# Shaping a minibinder against SecB

The target was SecB from Bacteroidota, a protein of the family best known as chaperones for bacterial protein export. Its binding site ran along an exposed strand edge and took in nearby loops and part of a helix.

Target sequence: MSDSTKIEEINIPFQIKNIEILEVNLAFPGHMIKENNTFHYNINLQHRINQKNKLIFIDTSIEILHQDKKTKLGFIKATCVYFVETLLDYKSDIEEKLIDLPQAFLNTLNSISISTTRGLMFSNFRGTFLHNAVLPIIDPQAFTAEK

Starting binder, 71 residues: RRAEAVVEFELESGDTEDAILRLRVGDDVIEVRQRFTLLSPNASARVRVRAVYDEDLGFILIDIDINISPN

The binder's fifth strand paired with the target's strand from Tyr41 to His47. Its third strand and the following loop lay against the target's Gln103, Asn110 and the stretch from Pro136 to Asp139. All structures and outcomes here came from a structure prediction model, and real binding may differ.

Each round made changes to the binder on top of the best design so far, the incumbent.

## The loop before the fifth strand and its neighbors

Round 1 put arginine in place of Asp28 and tyrosine in place of Phe59. The mutant was predicted to bind far more avidly than the starting design, and became the incumbent. Both new side chains kept their predecessors' target partners: Ile94 for Arg28, and Arg48 and Ile49 for Tyr59. The binder's Gly58 gained a backbone hydrogen bond to the target's Ile99, and its Asp63 a hydrogen bond to the target's Gln46. The loop may have settled better, though neither change was tested alone.

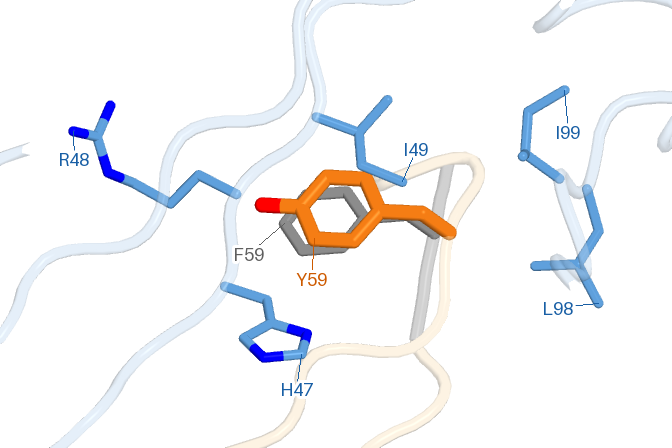
Tyrosine in place of Phe59 near the target's Arg48 and Ile49, with the old side chain gray, the new one orange and target residues blue. Here and below, any dashes link polar atoms that lie close in one sampled model; the text counts only contacts that most of the models share.

With tyrosine in place of Val32 and tryptophan in place of Tyr59 in round 2, the predicted verdict was severe impairment. Valine had only grazed the target's Gln103, whereas Tyr32 reached its Leu106 and hydrogen-bonded to its Asn110. Trp59 traded the target's Arg48 for His47, and the Gly58 bond to Ile99 disappeared. The larger ring may have displaced the loop.

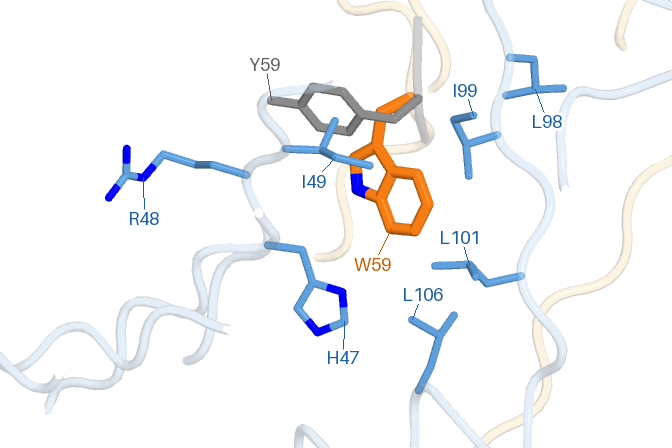
Tryptophan in place of Tyr59, with the target's His47, Arg48, Ile49 and Ile99.

## Along the paired strands

For leucine in place of Arg33 and alanine in place of Ile64, in round 3, the computed verdict was strongly unfavorable. Position 33 lost its backbone hydrogen bond to the target's Gln103. Ala64 stayed paired with the backbone of the target's Leu45 but lost the side-chain contact there and the bond to its Asn44. A methyl group was probably too small to fill that hydrophobic space.

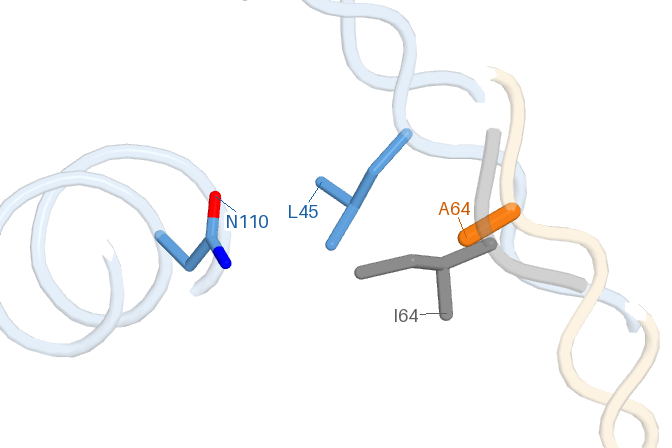
Alanine in place of Ile64, with the target's Leu45 and Asn110.

Round 4 set tryptophan in place of Ile60 and tyrosine in place of Ile64 against the incumbent, which held a large predicted advantage. The isoleucines had rested against the target's Leu98 and Leu45, respectively. The model could not place the variant reliably, so crowding by the rings was only a guess.

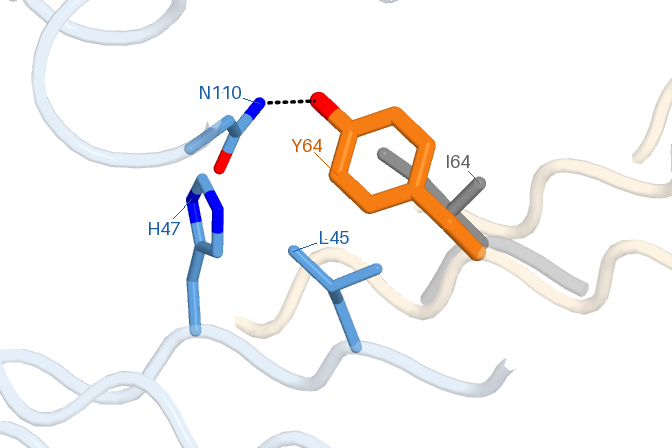
Tyrosine in place of Ile64, with the target's Leu45, His47 and Asn110.

The round 5 mutant, with phenylalanine in place of Tyr59 and aspartate in place of Ser69, was expected to bind far less avidly. Asp69 kept serine's hydrogen bond to the target's His40 and added a salt bridge to its Lys69. Phe59, however, lost the target's Arg48 and only brushed its Ile49 and Leu98. This suggested that tyrosine's hydroxyl helped seat the ring.

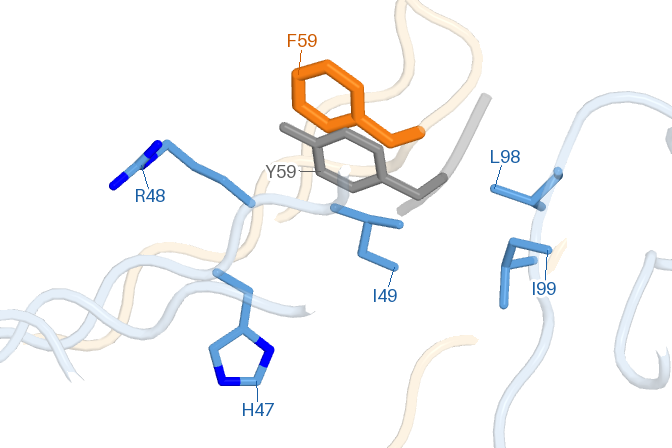
Phenylalanine in place of Tyr59, with the target's Arg48, Ile49 and Leu98.

When round 6 introduced proline in place of Arg28 and methionine in place of Ile68, the modelled verdict was impairment. Pro28 still touched the target's Ile94, and Met68 added the target's Ile43 to the existing Pro136 and Ile138 contacts. The contacts did not explain the loss, although proline, lacking a backbone NH, often suits strands poorly.

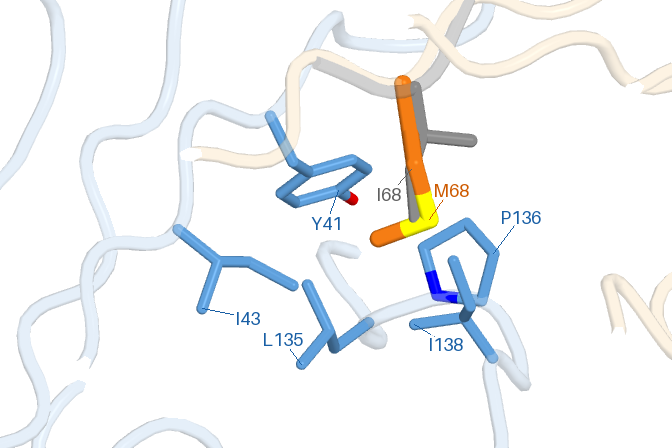
Methionine in place of Ile68, with the target's Ile43, Pro136 and Ile138.

## Around the rim

In round 7, with isoleucine in place of Thr16 and arginine in place of Glu31, the predicted verdict was unfavorable. Position 16 had no lasting target contact before or after, and position 31 lost only a faint touch on the target's Gln103. The interface offered no clear explanation.

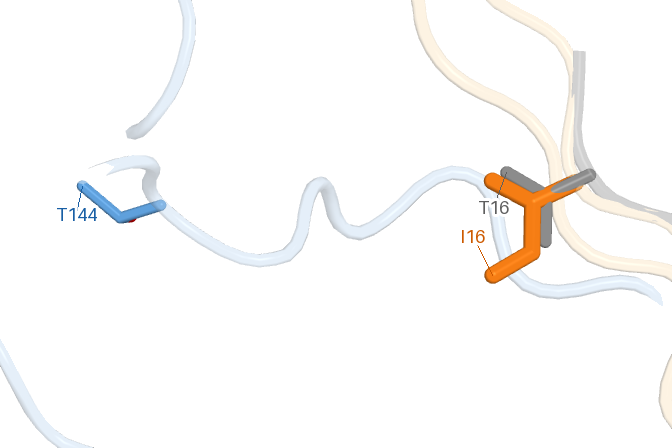
Isoleucine in place of Thr16, with the target's Thr144.

Round 8 matched lysine in place of Arg33 and alanine in place of Pro70 against the incumbent, and the prediction was roughly a tie. Lys33, still long and positive, kept the backbone bond to the target's Gln103 and also reached its Phe143. Ala70 exchanged the target's Thr38 and His40 for Pro136. Both positions appeared to have some latitude.

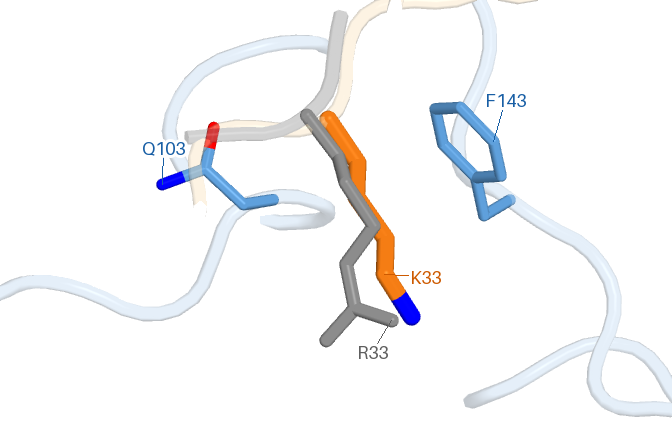
Lysine in place of Arg33, with the target's Gln103 and Phe143.

The round 9 mutant carried isoleucine in place of Tyr59 and phenylalanine in place of Asn67, and was predicted to bind much less avidly. Phe67 gave up a hydrogen bond to the target's Asn42 to lie across its His40, Asn42, Leu65 and Lys69. Ile59 made no lasting target contact, and the hydrogen bonds gained in round 1 vanished. A short, branched side chain seemed a poor substitute for the tyrosine ring.

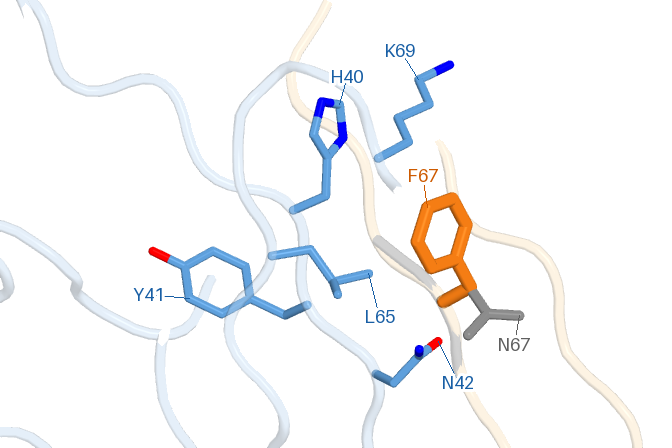
Phenylalanine in place of Asn67, with the target's His40, Asn42, Leu65 and Lys69.

## The middle of the interface

Once round 10 introduced lysine in place of Ile60 and proline in place of Leu61, the computed verdict was heavy impairment. Lys60 left the target's Leu98 and hardly reached its His47, which Pro61 now leaned against. The binder's Gly58 and Asp63 lost hydrogen bonds to the target's Gln51 and Gln46. Either a charge at a hydrophobic contact or a proline at the strand's start could have unsettled this region.

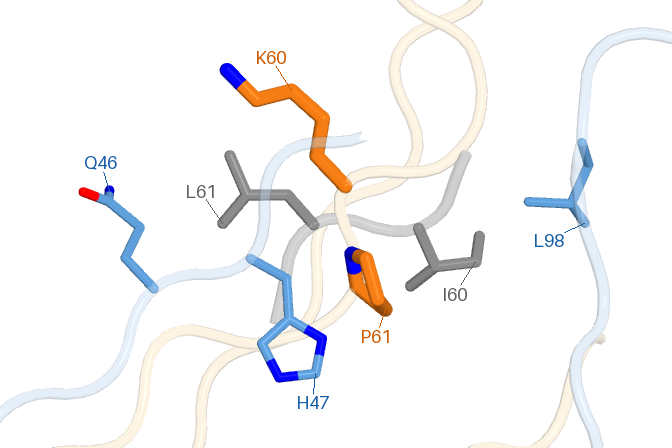
Lysine in place of Ile60 and proline in place of Leu61, with the target's Gln46, His47 and Leu98.

For round 11's glutamine in place of Thr16 and tyrosine in place of Ile66, the predicted verdict was very unfavorable. Position 16 again stayed out of the interface. Tyr66 kept the target's Ile43 and Ile138 and extended to its Leu45, but the binder's Ile64 lost its side-chain contact with that leucine. The ring may have crowded out its neighbor.

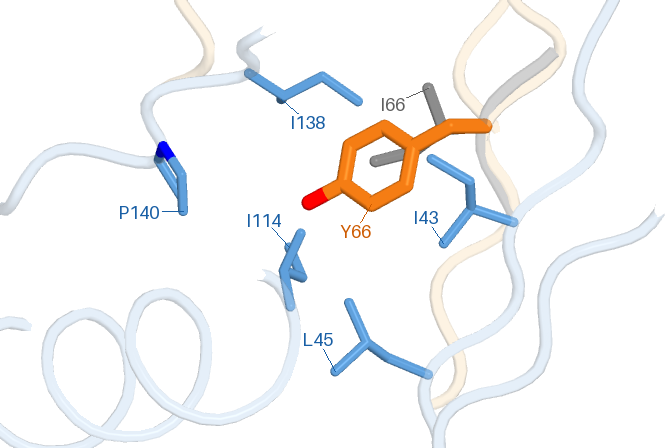
Tyrosine in place of Ile66, with the target's Ile43, Leu45 and Ile138.

Round 12 pitted tyrosine in place of Phe36 and glutamate in place of Ile64 against the incumbent, and the modelled advantage went to the incumbent by a wide margin. No dependable binding arrangement emerged. Phe36 had covered the target's Ile138 and Pro140, and Ile64 its Leu45. Both changes brought polarity to hydrophobic surfaces, where burying a charge would be especially costly.

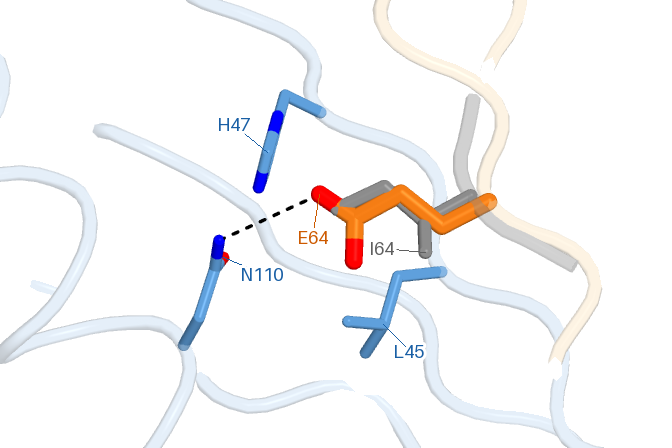
Glutamate in place of Ile64, with the target's Leu45, His47 and Asn110.

With lysine in place of Gln34 and methionine in place of Arg35, the round 13 mutant was expected to bind far less avidly. Lys34 kept a hydrogen bond to the target's Gln103 but lost the one to Asn110. Met35 shifted from the target's Ala142 to Gln141, gaining a backbone bond. Glutamine's amide both donates and accepts hydrogen bonds, which may have suited these partners better than lysine, a donor only.

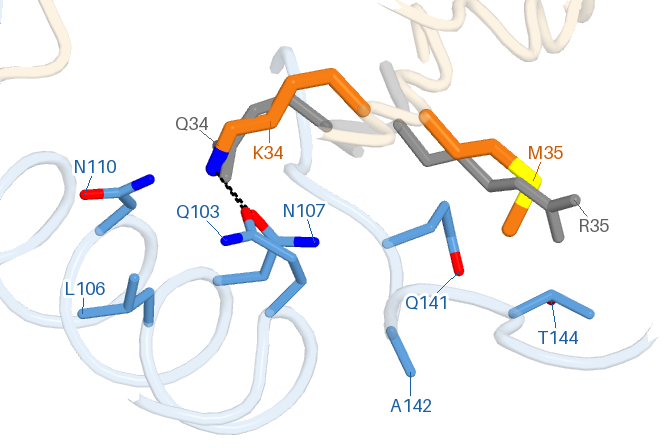
Lysine in place of Gln34 and methionine in place of Arg35, with the target's Gln103, Asn110, Gln141 and Ala142.

When round 14 brought tyrosine in place of both Ile64 and Asp65, the predicted verdict was impairment. Tyr64 kept isoleucine's contacts and also reached the target's His47, while Tyr65 lay against the target's Asn44 without aspartate's hydrogen bond. Losing that bond may have mattered. Since tyrosine could be accommodated at 64, Trp60 probably contributed to the result in round 4.

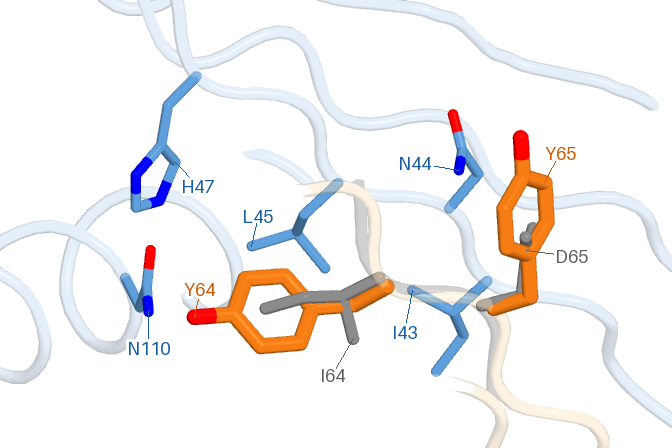
Tyrosine in place of Ile64 and Asp65, with the target's Asn44, Leu45 and His47.

For proline in place of Gln34 and tryptophan in place of Ile66, in round 15, the computed verdict was deeply unfavorable. The model found no trustworthy complex. Proline could not have reproduced glutamine's bonds to the target's Gln103 and Asn110, and tryptophan may have been too large for the space by its Ile43 and Ile138.

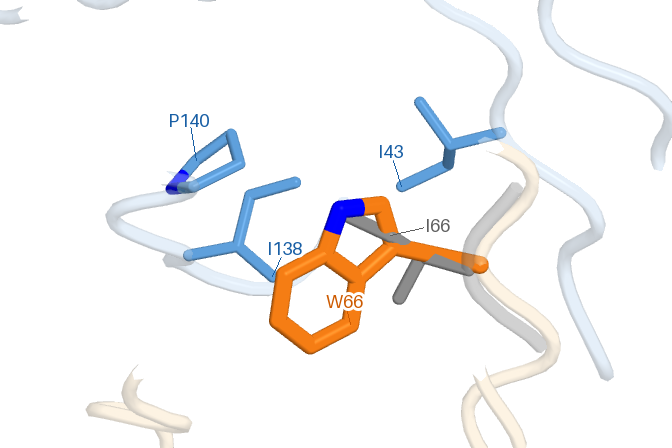
Tryptophan in place of Ile66, with the target's Ile43, Ile138 and Pro140.

## The strand edge at the target's Tyr41 and His47

Round 16 compared leucine in place of both Asn67 and Ile68 with the incumbent, and the prediction was about a tie. Leu67 lost the hydrogen bond to the target's Asn42 and only skimmed the surface. Leu68 kept the backbone pairing with the target's Tyr41 and added its Ile43 and Leu135 to Pro136 and Ile138. The effects may have cancelled, or both been small.

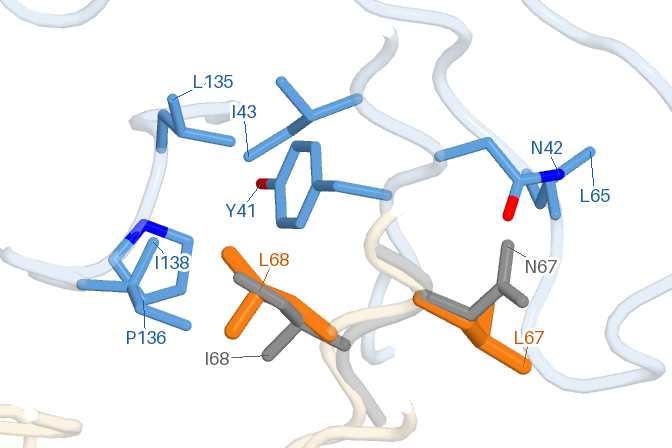
Leucine in place of Asn67 and Ile68, with the target's Asn42, Ile43, Leu135 and Pro136.

The round 17 mutant, with phenylalanine in place of Ala43 and leucine in place of Ile68, was predicted to bind more avidly, and became the incumbent. Alanine, on the binder's fourth strand, had made no lasting target contact, but Phe43 reached the target's Tyr41 and Pro136. Leu68 nestled against the target's Tyr41, Ile43 and Pro136, leaving Ile138. Round 16 pointed toward the new ring as the main contributor, though the pair may have worked together.

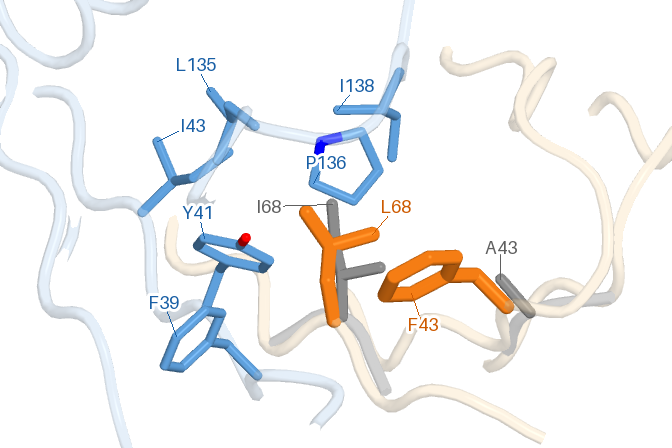
Phenylalanine in place of Ala43 and leucine in place of Ile68, with the target's Tyr41, Ile43 and Pro136.

With leucine in place of Ile62 and aspartate in place of Ser69 in round 18, the modelled verdict was essentially no change. Leu62 preserved the backbone and side-chain contacts with the target's His47. Asp69 again bonded to the target's His40 and formed a salt bridge with its Lys69, to no evident benefit. That made Phe59 the likelier cause of the loss in round 5.

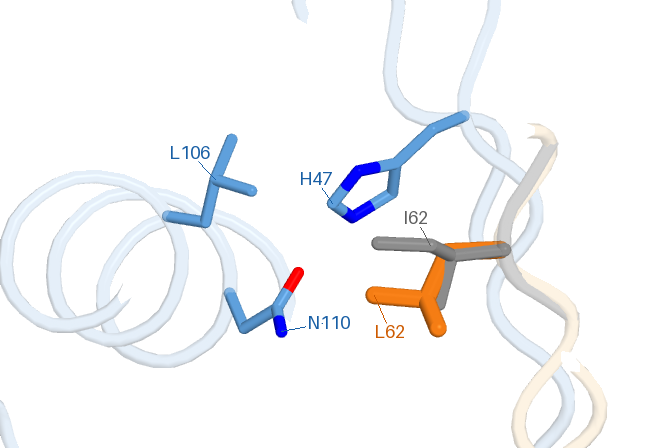
Leucine in place of Ile62, with the target's His47, Leu106 and Asn110.

For round 19's lysine in place of Ile30 and leucine in place of Ile62, the predicted verdict was neutral. Leu62 behaved as before, while Lys30 traded a hydrophobic contact with the target's Ile94 for a salt bridge to its Asp100, apparently an even exchange.

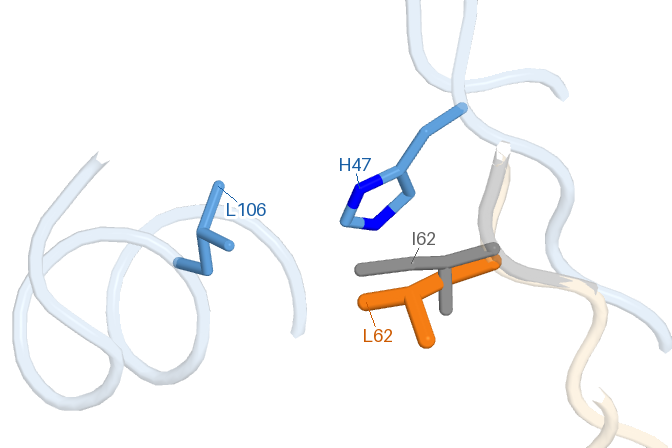
Leucine in place of Ile62, with the target's His47 and Leu106.

## What this target wants

The best design came from round 17 and carried Arg28, Phe43, Tyr59 and Leu68. It had a confidently modelled interface and was predicted to bind far better than the start.

Final sequence: RRAEAVVEFELESGDTEDAILRLRVGDRVIEVRQRFTLLSPNFSARVRVRAVYDEDLGYILIDIDINLSPN

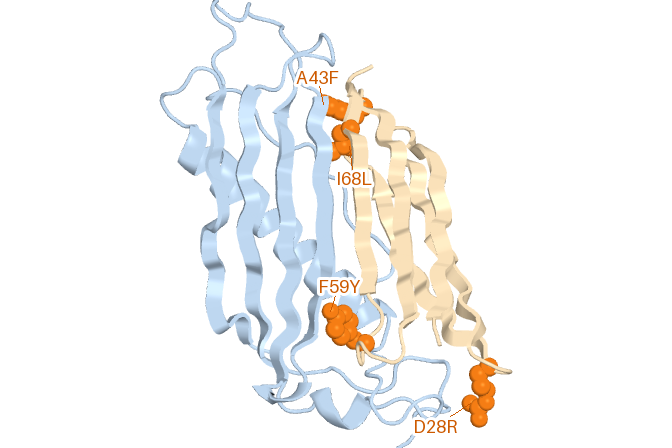
The final complex, with the target pale blue, the binder pale orange and side chains that differ from the start as orange spheres.

The predictions favored a binder strand paired with the target's Tyr41 to His47, with medium aliphatic side chains at 62, 64, 66 and 68. Isoleucine or leucine served at 62 and 68, while isoleucine remained the choice at 64 and 66. Between them, Asp63 and Asp65 supplied hydrogen bonds to the target's Asn44 and Gln46.

On the flanks, the predictions favored tyrosine at 59 against the target's Arg48 and Ile49, isoleucine at 60 against its Leu98, and phenylalanine at 43 over its Tyr41 and Pro136. The binder's Gln34 bonded to the target's Asn110, its Phe36 covered Ile138, and its Thr37, Leu39 and Ser40 held the backbone at Ile137 and Asp139. Binder positions 30, 69 and 70 looked more forgiving.

Every round changed a pair of residues, so individual blame remained an inference. Still, the predictions argued against replacing Tyr59 or Gln34, shrinking 64, putting charge at 60 or 64, forcing large rings into 60, 64 or 66, and adding proline within the strands. New contacts and salt bridges did not by themselves bring better predicted binding.